User: Which surface of the target does the binder cover? The target is the flagellar biosynthesis protein FlgN from Aeromonadales.

Target sequence: MSLAALLTQQKSQLELLLEITQQELELIVKRQALDLPALAERKQTLLINIQNTDAELASHEERERLTTDFQPQVDSLRQLVTTCQEQSAVAEQLLEQSLNGVRQLANILSRLHERQSMTYDQKGHTKGINKGSGFKV

Starting minibinder: NEKSIFKIYIKLFKFFLKKLKKLVAFIKRNSGGGGGGSEEEEELIIIAIYALYQAVFRLLLFQLSNILRRAIYIIYEEKKKKKKKN

In silico complex, binder last:
Amino acid sequence: MSLAALLTQQKSQLELLLEITQQELELIVKRQALDLPALAERKQTLLINIQNTDAELASHEERERLTTDFQPQVDSLRQLVTTCQEQSAVAEQLLEQSLNGVRQLANILSRLHERQSMTYDQKGHTKGINKGSGFKV
Amino acid sequence: NEKSIFKIYIKLFKFFLKKLKKLVAFIKRNSGGGGGGSEEEEELIIIAIYALYQAVFRLLLFQLSNILRRAIYIIYEEKKKKKKKN
Repeated sequence: MSLAALLTQQKSQLELLLEITQQELELIVKRQALDLPALAERKQTLLINIQNTDAELASHEERERLTTDFQPQVDSLRQLVTTCQEQSAVAEQLLEQSLNGVRQLANILSRLHERQSMTYDQKGHTKGINKGSGFKV
Repeated sequence: NEKSIFKIYIKLFKFFLKKLKKLVAFIKRNSGGGGGGSEEEEELIIIAIYALYQAVFRLLLFQLSNILRRAIYIIYEEKKKKKKKN
């Protein structure tokens, strides 16, 4: 595949990733959390394809042209990644705000259940969520 | 090394995604039966899990940015060194 075609493919993949990130923000704002996993699946597929295209660019016979003839295209790709990072940070802030609301609600519910056992806040539940991680990076 | 880290994060991402999809399917099937308050609590749990997923996604984006920059830098240093046509 030509160097120009790989750069075009990567640009299209990053643009789609950005579009999905924008849709993700809409779902978070609209409190439509049940639809988020479908977007996450599309993001996963794109990330794999983006990594594969990056590997092809880095090993290409004409890869030296990335620093000469194709420098503007490379700069455009870098900007798209930066934009994706910025929008993902906004999404994370919105999710964090939602999580703060959950903690406040949990505190209110704990006070309403004052006659109940004080084991309401069980630390073991968080360990059950993280079962797939036996290895550290 | 960075390729290995990326694959580890992708495997973790796939694992969370499968669990999330099963949870959503379970919620949608059972909430048709009429548990409205329960559905909102499950949506908050989905948001919590999705926040963890989003953190992994940001780490993956950071790895991609480093790879793109490092690949071009390495090519530039190779060009600068030698490997001229004989």

Model: Its two helices cover a largely helical face, where the target's Leu34, Ala40, Leu47 and Leu95 lie among charged residues such as Glu24, Asp54 and Glu92. All structures here, and all verdicts on binding, are computed rather than measured.

User: Taking that binder as the template, does phenylalanine in place of Ile46, tyrosine in place of Gln54 and aspartate in place of Phe57 retain, exceed or fall short of its binding?

Model: It is predicted to retain it, in a shifted pose. Phe46 makes little contact, and Tyr54 trades hydrogen bonds for packing. Asp57 gives up the ring's packing for a salt bridge to the target's Lys43, but sits near its acidic Glu24 and Glu92. The template stays.

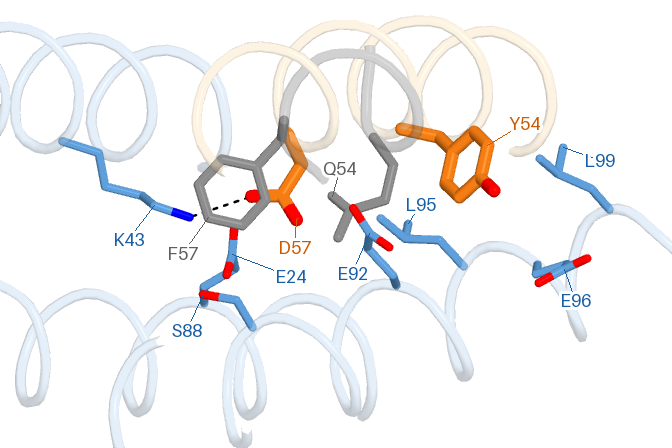
Tyr54 and Asp57 near the target's Lys43, Glu92 and Leu95, with the old binder laid onto the new pose (old side chains gray, new orange, target blue). Here and below, any dashes link polar atoms that lie close in one sampled model; a bond that most other predictions lack is treated as absent in the text.

User: With leucine in place of Phe16 and lysine in place of Arg69, would binding get stronger?

Model: No, predicted binding stays about the same. Position 16 has no consistent target contact, and either basic residue only grazes the target's Arg78.

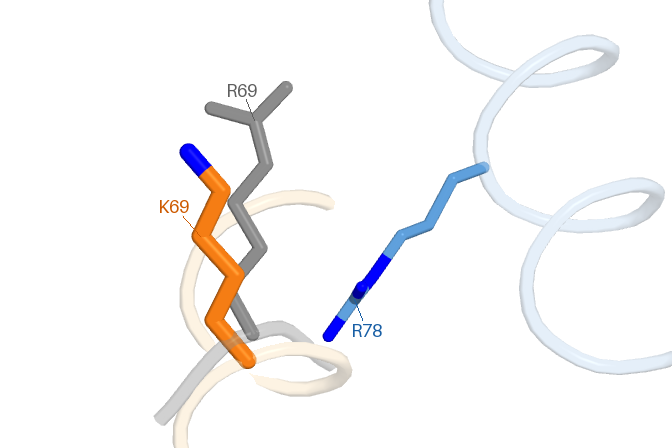
Lysine in place of Arg69, by the target's Arg78.

User: Would lysine in place of Glu43 and phenylalanine in place of Tyr53 be a gain or a loss?

Model: Neither, as modelled. Position 43 stays peripheral. Phe53 loses the hydrogen bond to the backbone of the target's Ala40 but still rests against that residue, so the hydroxyl seems dispensable.

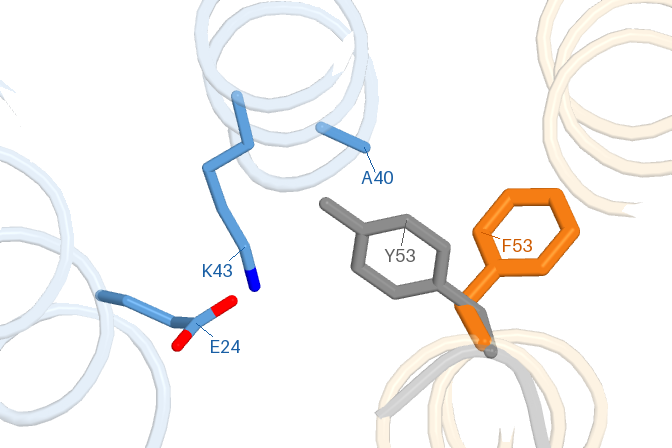
Phenylalanine in place of Tyr53, by the target's Ala40 and Lys43.

User: How does a design with alanine in place of Ile8, asparagine in place of Leu17 and arginine in place of Leu52 compare?

Model: It is expected to match the template. Positions 8 and 52 lack lasting contacts. Asn17 keeps leucine's packing against the target's Ala40 and Glu41 and adds a hydrogen bond to its Gln44.

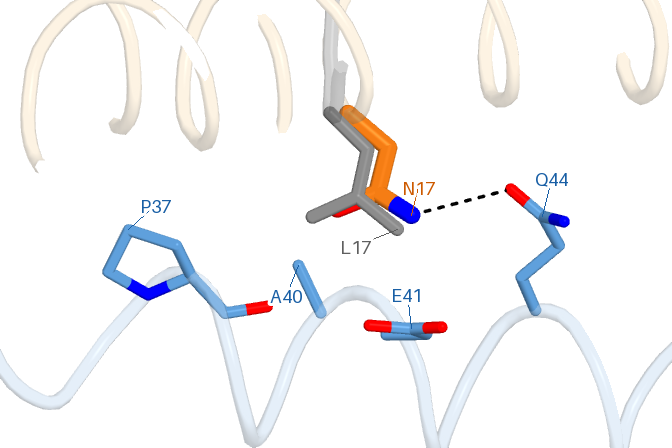
Asparagine in place of Leu17, by the target's Ala40, Glu41 and Gln44.

User: Would glycine in place of Lys14, phenylalanine in place of Ile67 and asparagine in place of Leu68 strengthen binding?

Model: No, computed binding hardly changes. Phe67 still meets the target's Asp54, while Gly14 and Asn68 loosen contacts with its Gln44 and Asp54, apparently at little cost.

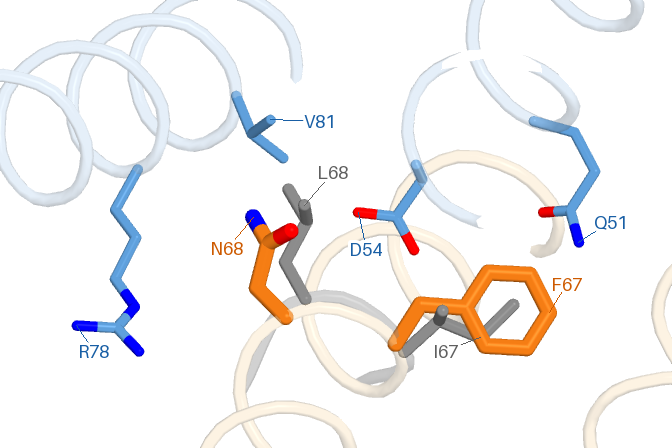
Phe67 and Asn68 near the target's Asp54 and Arg78.

User: Is phenylalanine in place of Ala48, serine in place of Gln54 and phenylalanine in place of Lys79 a gain or a loss?

Model: A predicted loss, with no reliable placement of the binder. Serine may be too short for glutamine's contacts with the target's Lys43, Glu92 and Leu95, or Phe48 may crowd its Leu99, but neither explanation can be confirmed.

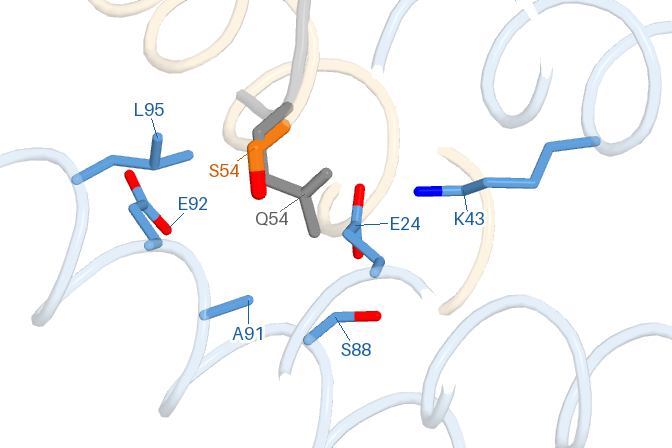
Serine in place of Gln54, with the target's Lys43, Glu92 and Leu95.

User: Does the template's binding hold with phenylalanine in place of Val24, arginine in place of Tyr50 and asparagine in place of Ile75?

Model: It is predicted to fall far short, and the binding geometry is uncertain. Tyr50 hydrogen-bonds to the target's Glu24 and nestles against its Leu36 and Leu95, which may suit a charge poorly. Val24 and Ile75 also provide packing, so the cause is unresolved.

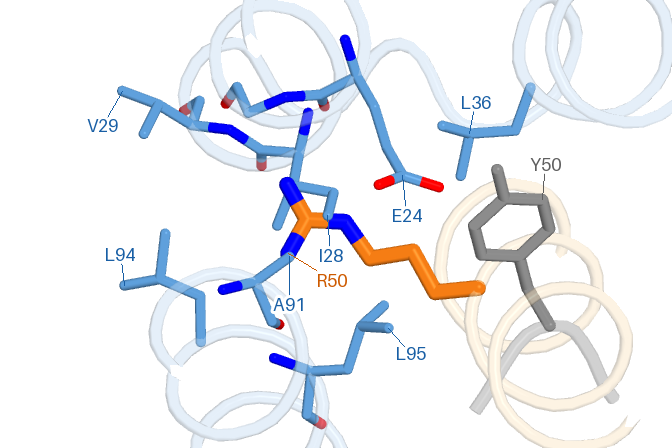
Arginine in place of Tyr50, laid onto the earlier pose near the target's Glu24, Leu36 and Leu95.

User: If the binder carried alanine in place of Leu44, leucine in place of Gln54 and valine in place of Ile72, would it bind more strongly?

Model: No, about equally in the prediction. Ala44 still reaches the target's Val102, and Val72 moves from its Val74 to Thr67. Leu54 lies against the target's Ala91, Glu92 and Leu95, suggesting that packing can replace glutamine's hydrogen bonds.

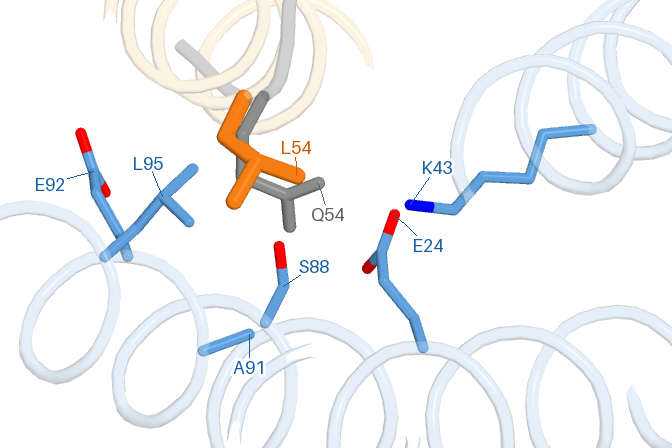
Leucine in place of Gln54, by the target's Ala91, Glu92 and Leu95.

User: Would phenylalanine in place of Tyr53, leucine in place of Gln54 and arginine in place of Ala71 be a gain or a loss?

Model: A predicted gain, making this the template. Arg71 keeps alanine's contact with the target's Ala58, reaches its Leu66 and forms a salt bridge with its Asp54. Phe53 and Leu54 again shed hydrogen bonds while packing. Both appear in earlier neutral designs, which points toward arginine without isolating it.

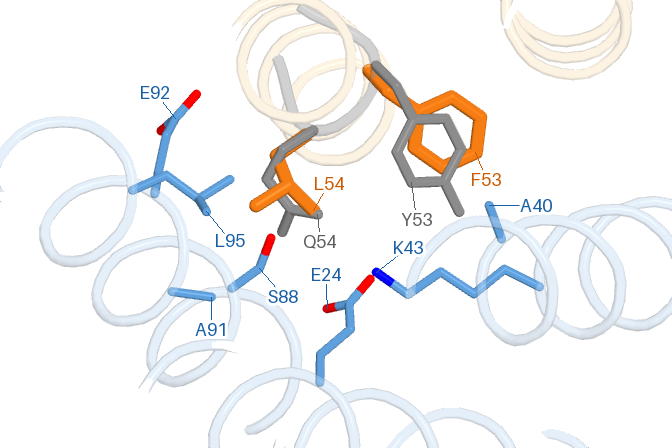
Phe53 and Leu54 near the target's Ala40, Ala91, Glu92 and Leu95.

User: How does glutamine in place of Phe6, with lysine in place of both Arg69 and Arg71, compare?

Model: Its computed binding falls short. Gln6 mostly loses the ring's contact with the target's Gln51, and Lys69 lies against its Arg78. Lys71 keeps the salt bridge but misses the target's Leu66, so lost packing at 6 or 71 may be responsible.

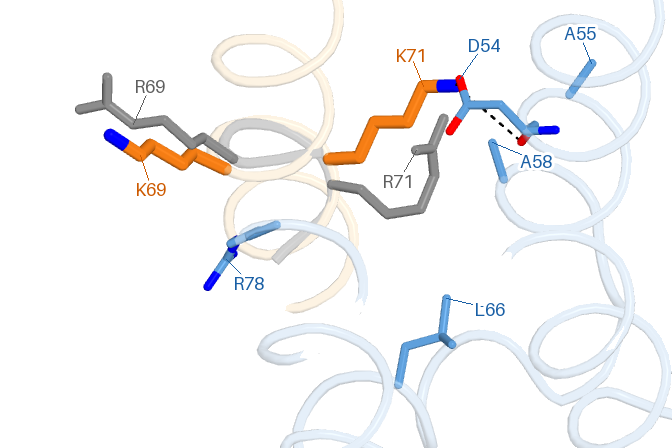
Lys69 and Lys71 near the target's Asp54, Leu66 and Arg78.

User: Would lysine in place of Ile46, tyrosine in place of Ile47 and isoleucine in place of Leu54 tighten binding?

Model: No, it is predicted to weaken sharply, with no dependable bound arrangement. The original residues pack around the target's Ala33, Leu34 and Leu95. Added charge, bulk or branching could each disturb this nonpolar patch.

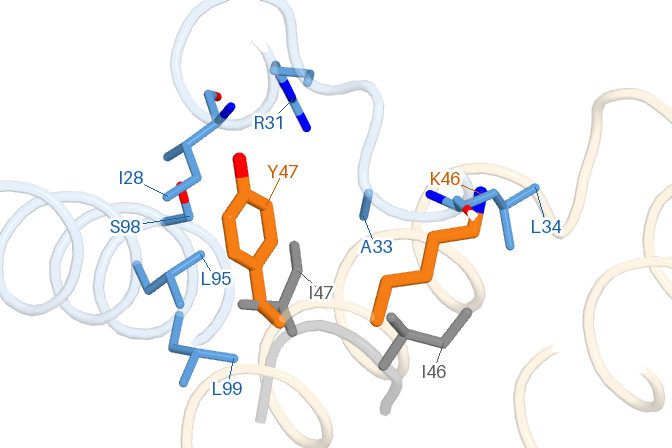
Lys46 and Tyr47, laid onto the earlier pose near the target's Ala33, Leu34 and Leu95.

User: Is alanine in place of Ile67 and tryptophan in place of Arg69 a gain or a loss?

Model: Neither, by prediction. Position 67 only brushes the target's Asp54 either way. Trp69 replaces a like-charge encounter with the target's Arg78 by packing, without evident benefit.

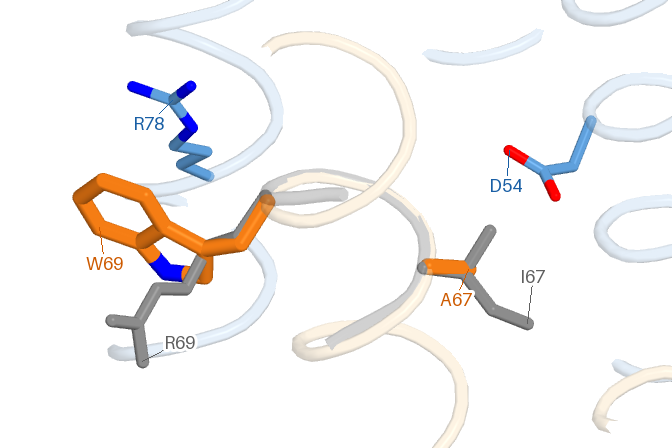
Ala67 and Trp69 near the target's Asp54 and Arg78.

User: Does leucine in place of Phe13, with glutamine in place of Lys14, retain, exceed or fall short of the template's binding?

Model: It is predicted to exceed it by a wide margin and becomes the template. Phe13 packs against the target's Lys43, Gln44 and Leu47, and Lys14 against its Gln44, yet both replacements make only light contact. A smaller side chain might let the helices settle better, but the contacts don't explain the gain.

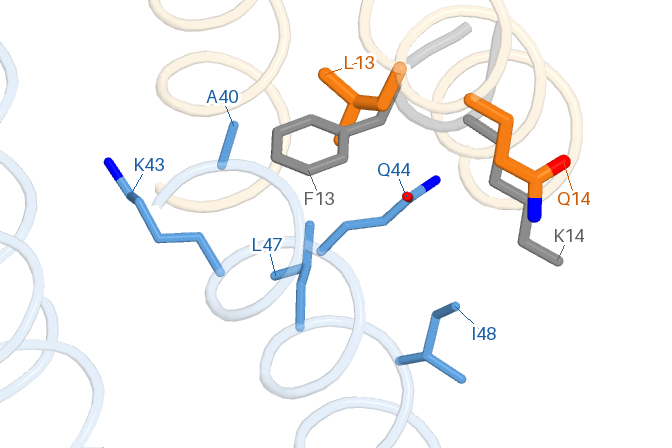
Leu13 and Gln14 near the target's Lys43, Gln44 and Leu47.

User: With alanine in place of Leu61 and glutamate in place of Lys79, would binding get stronger?

Model: No, modelled binding is much weaker. Leu61 fits against the target's Cys84 and Gln85, which alanine largely cannot reach. Position 79 is marginal before and after, so the missing leucine is the likelier cause.

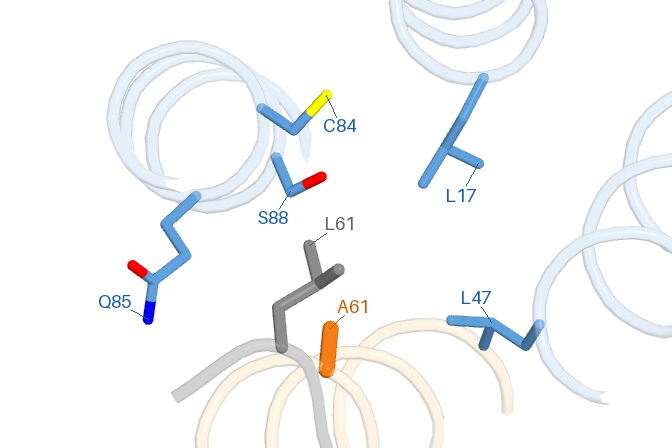
Alanine in place of Leu61, by the target's Cys84 and Gln85.

User: Would isoleucine in place of Leu13, leucine in place of Glu43 and glutamate in place of Ala51 be a gain or a loss?

Model: A large predicted loss. Ile13 and Leu43 add packing on the target's Gln44 and Leu34. Glu51, however, gives up alanine's contact with the target's Leu95 and brings negative charge near its Glu92 and Glu96, so repulsion is a plausible cause.

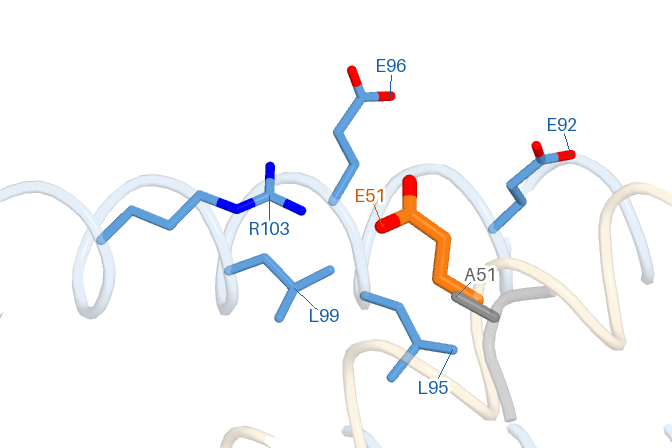
Glutamate in place of Ala51, by the target's Glu92, Leu95 and Glu96.

User: How does leucine in place of Phe6, aspartate in place of Ser65 and valine in place of Ile72 compare?

Model: It exceeds the template in predicted binding and replaces it. Leu6 keeps contact with the target's Gln51, and Val72 sits more snugly against its Gln71 and Val74. Where serine makes little contact, Asp65 forms a salt bridge with the target's Arg78. Any of these may contribute.

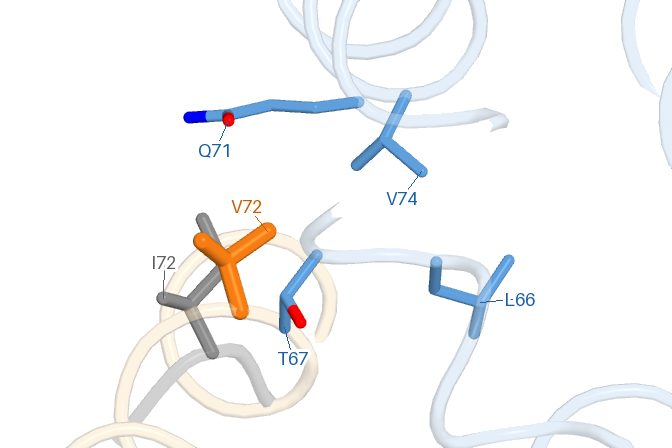
Valine in place of Ile72, by the target's Gln71 and Val74.

User: Would arginine in place of Lys7 and lysine in place of Arg69 strengthen binding?

Model: No, it is expected to stay level. Arg7 eases away from the target's Gln51, while Lys69 stays against its Arg78 despite their like charges.

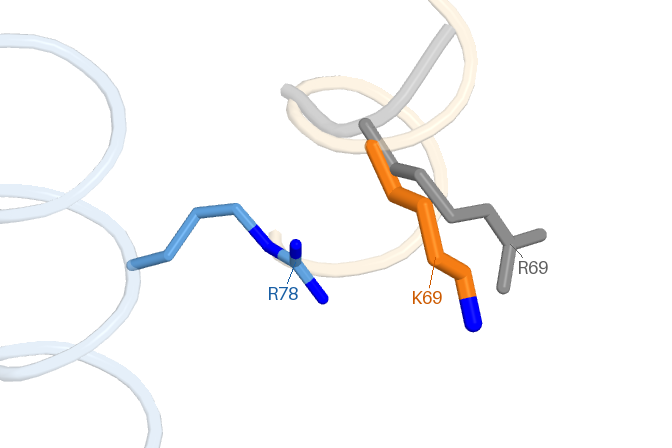
Lysine in place of Arg69, by the target's Arg78.

User: Is glutamine in place of Leu44 and valine in place of Leu64 a gain or a loss?

Model: A computed loss. Gln44 only skims the target's Val102, and the shorter Val64 contacts its Ile50 instead of Val81. Either could weaken nonpolar packing, though alanine at 44 is tolerated in an earlier design.

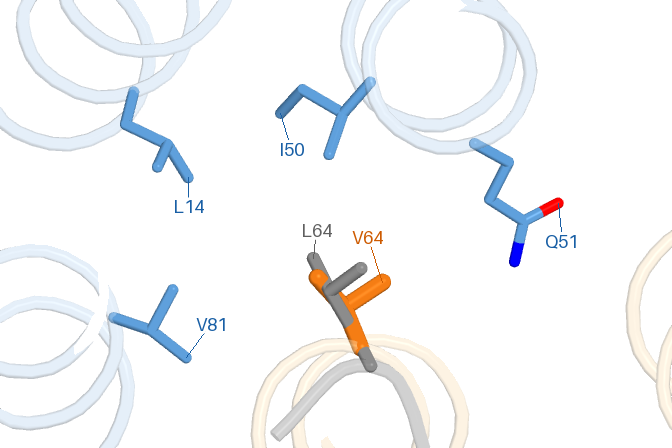
Valine in place of Leu64, by the target's Ile50 and Val81.

User: Which design is best overall, and what does this target want?

Model: The best carries Leu6, Leu13, Gln14, Phe53, Leu54, Asp65, Arg71 and Val72. It is predicted to bind far better than the starting binder, with a confidently modelled interface.

Its sequence: NEKSILKIYIKLLQFFLKKLKKLVAFIKRNSGGGGGGSEEEEELIIIAIYALFLAVFRLLLFQLDNILRRRVYIIYEEKKKKKKKN

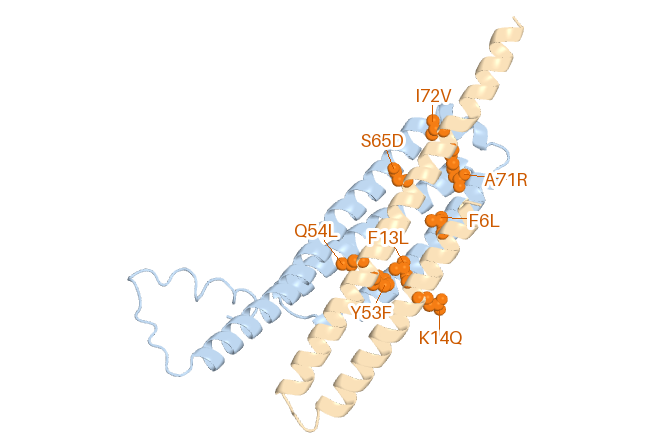
The final complex, with the target pale blue, the binder pale orange and side chains that differ from the start as orange spheres.

The predictions favor a largely nonpolar second helix: Ile46 and Ile47 by the target's Ala33, aromatic residues at 50 and 53, a small Ala51 against its Leu95, and leucines at 54, 61 and 64. They favor complementary charges alongside, with Asp65 facing the target's Arg78 and Arg71 facing its Asp54. On the first helix, they favor a hydrophobic residue at 6 and the pairing of Leu13 with Gln14, while binder positions 8, 16, 52, 67 and 69 look permissive.

They disfavor an acid at 51, shortening Leu61 or Leu64, and positive charge at 46 or 50. Because every edit comes with others, these preferences remain inferences.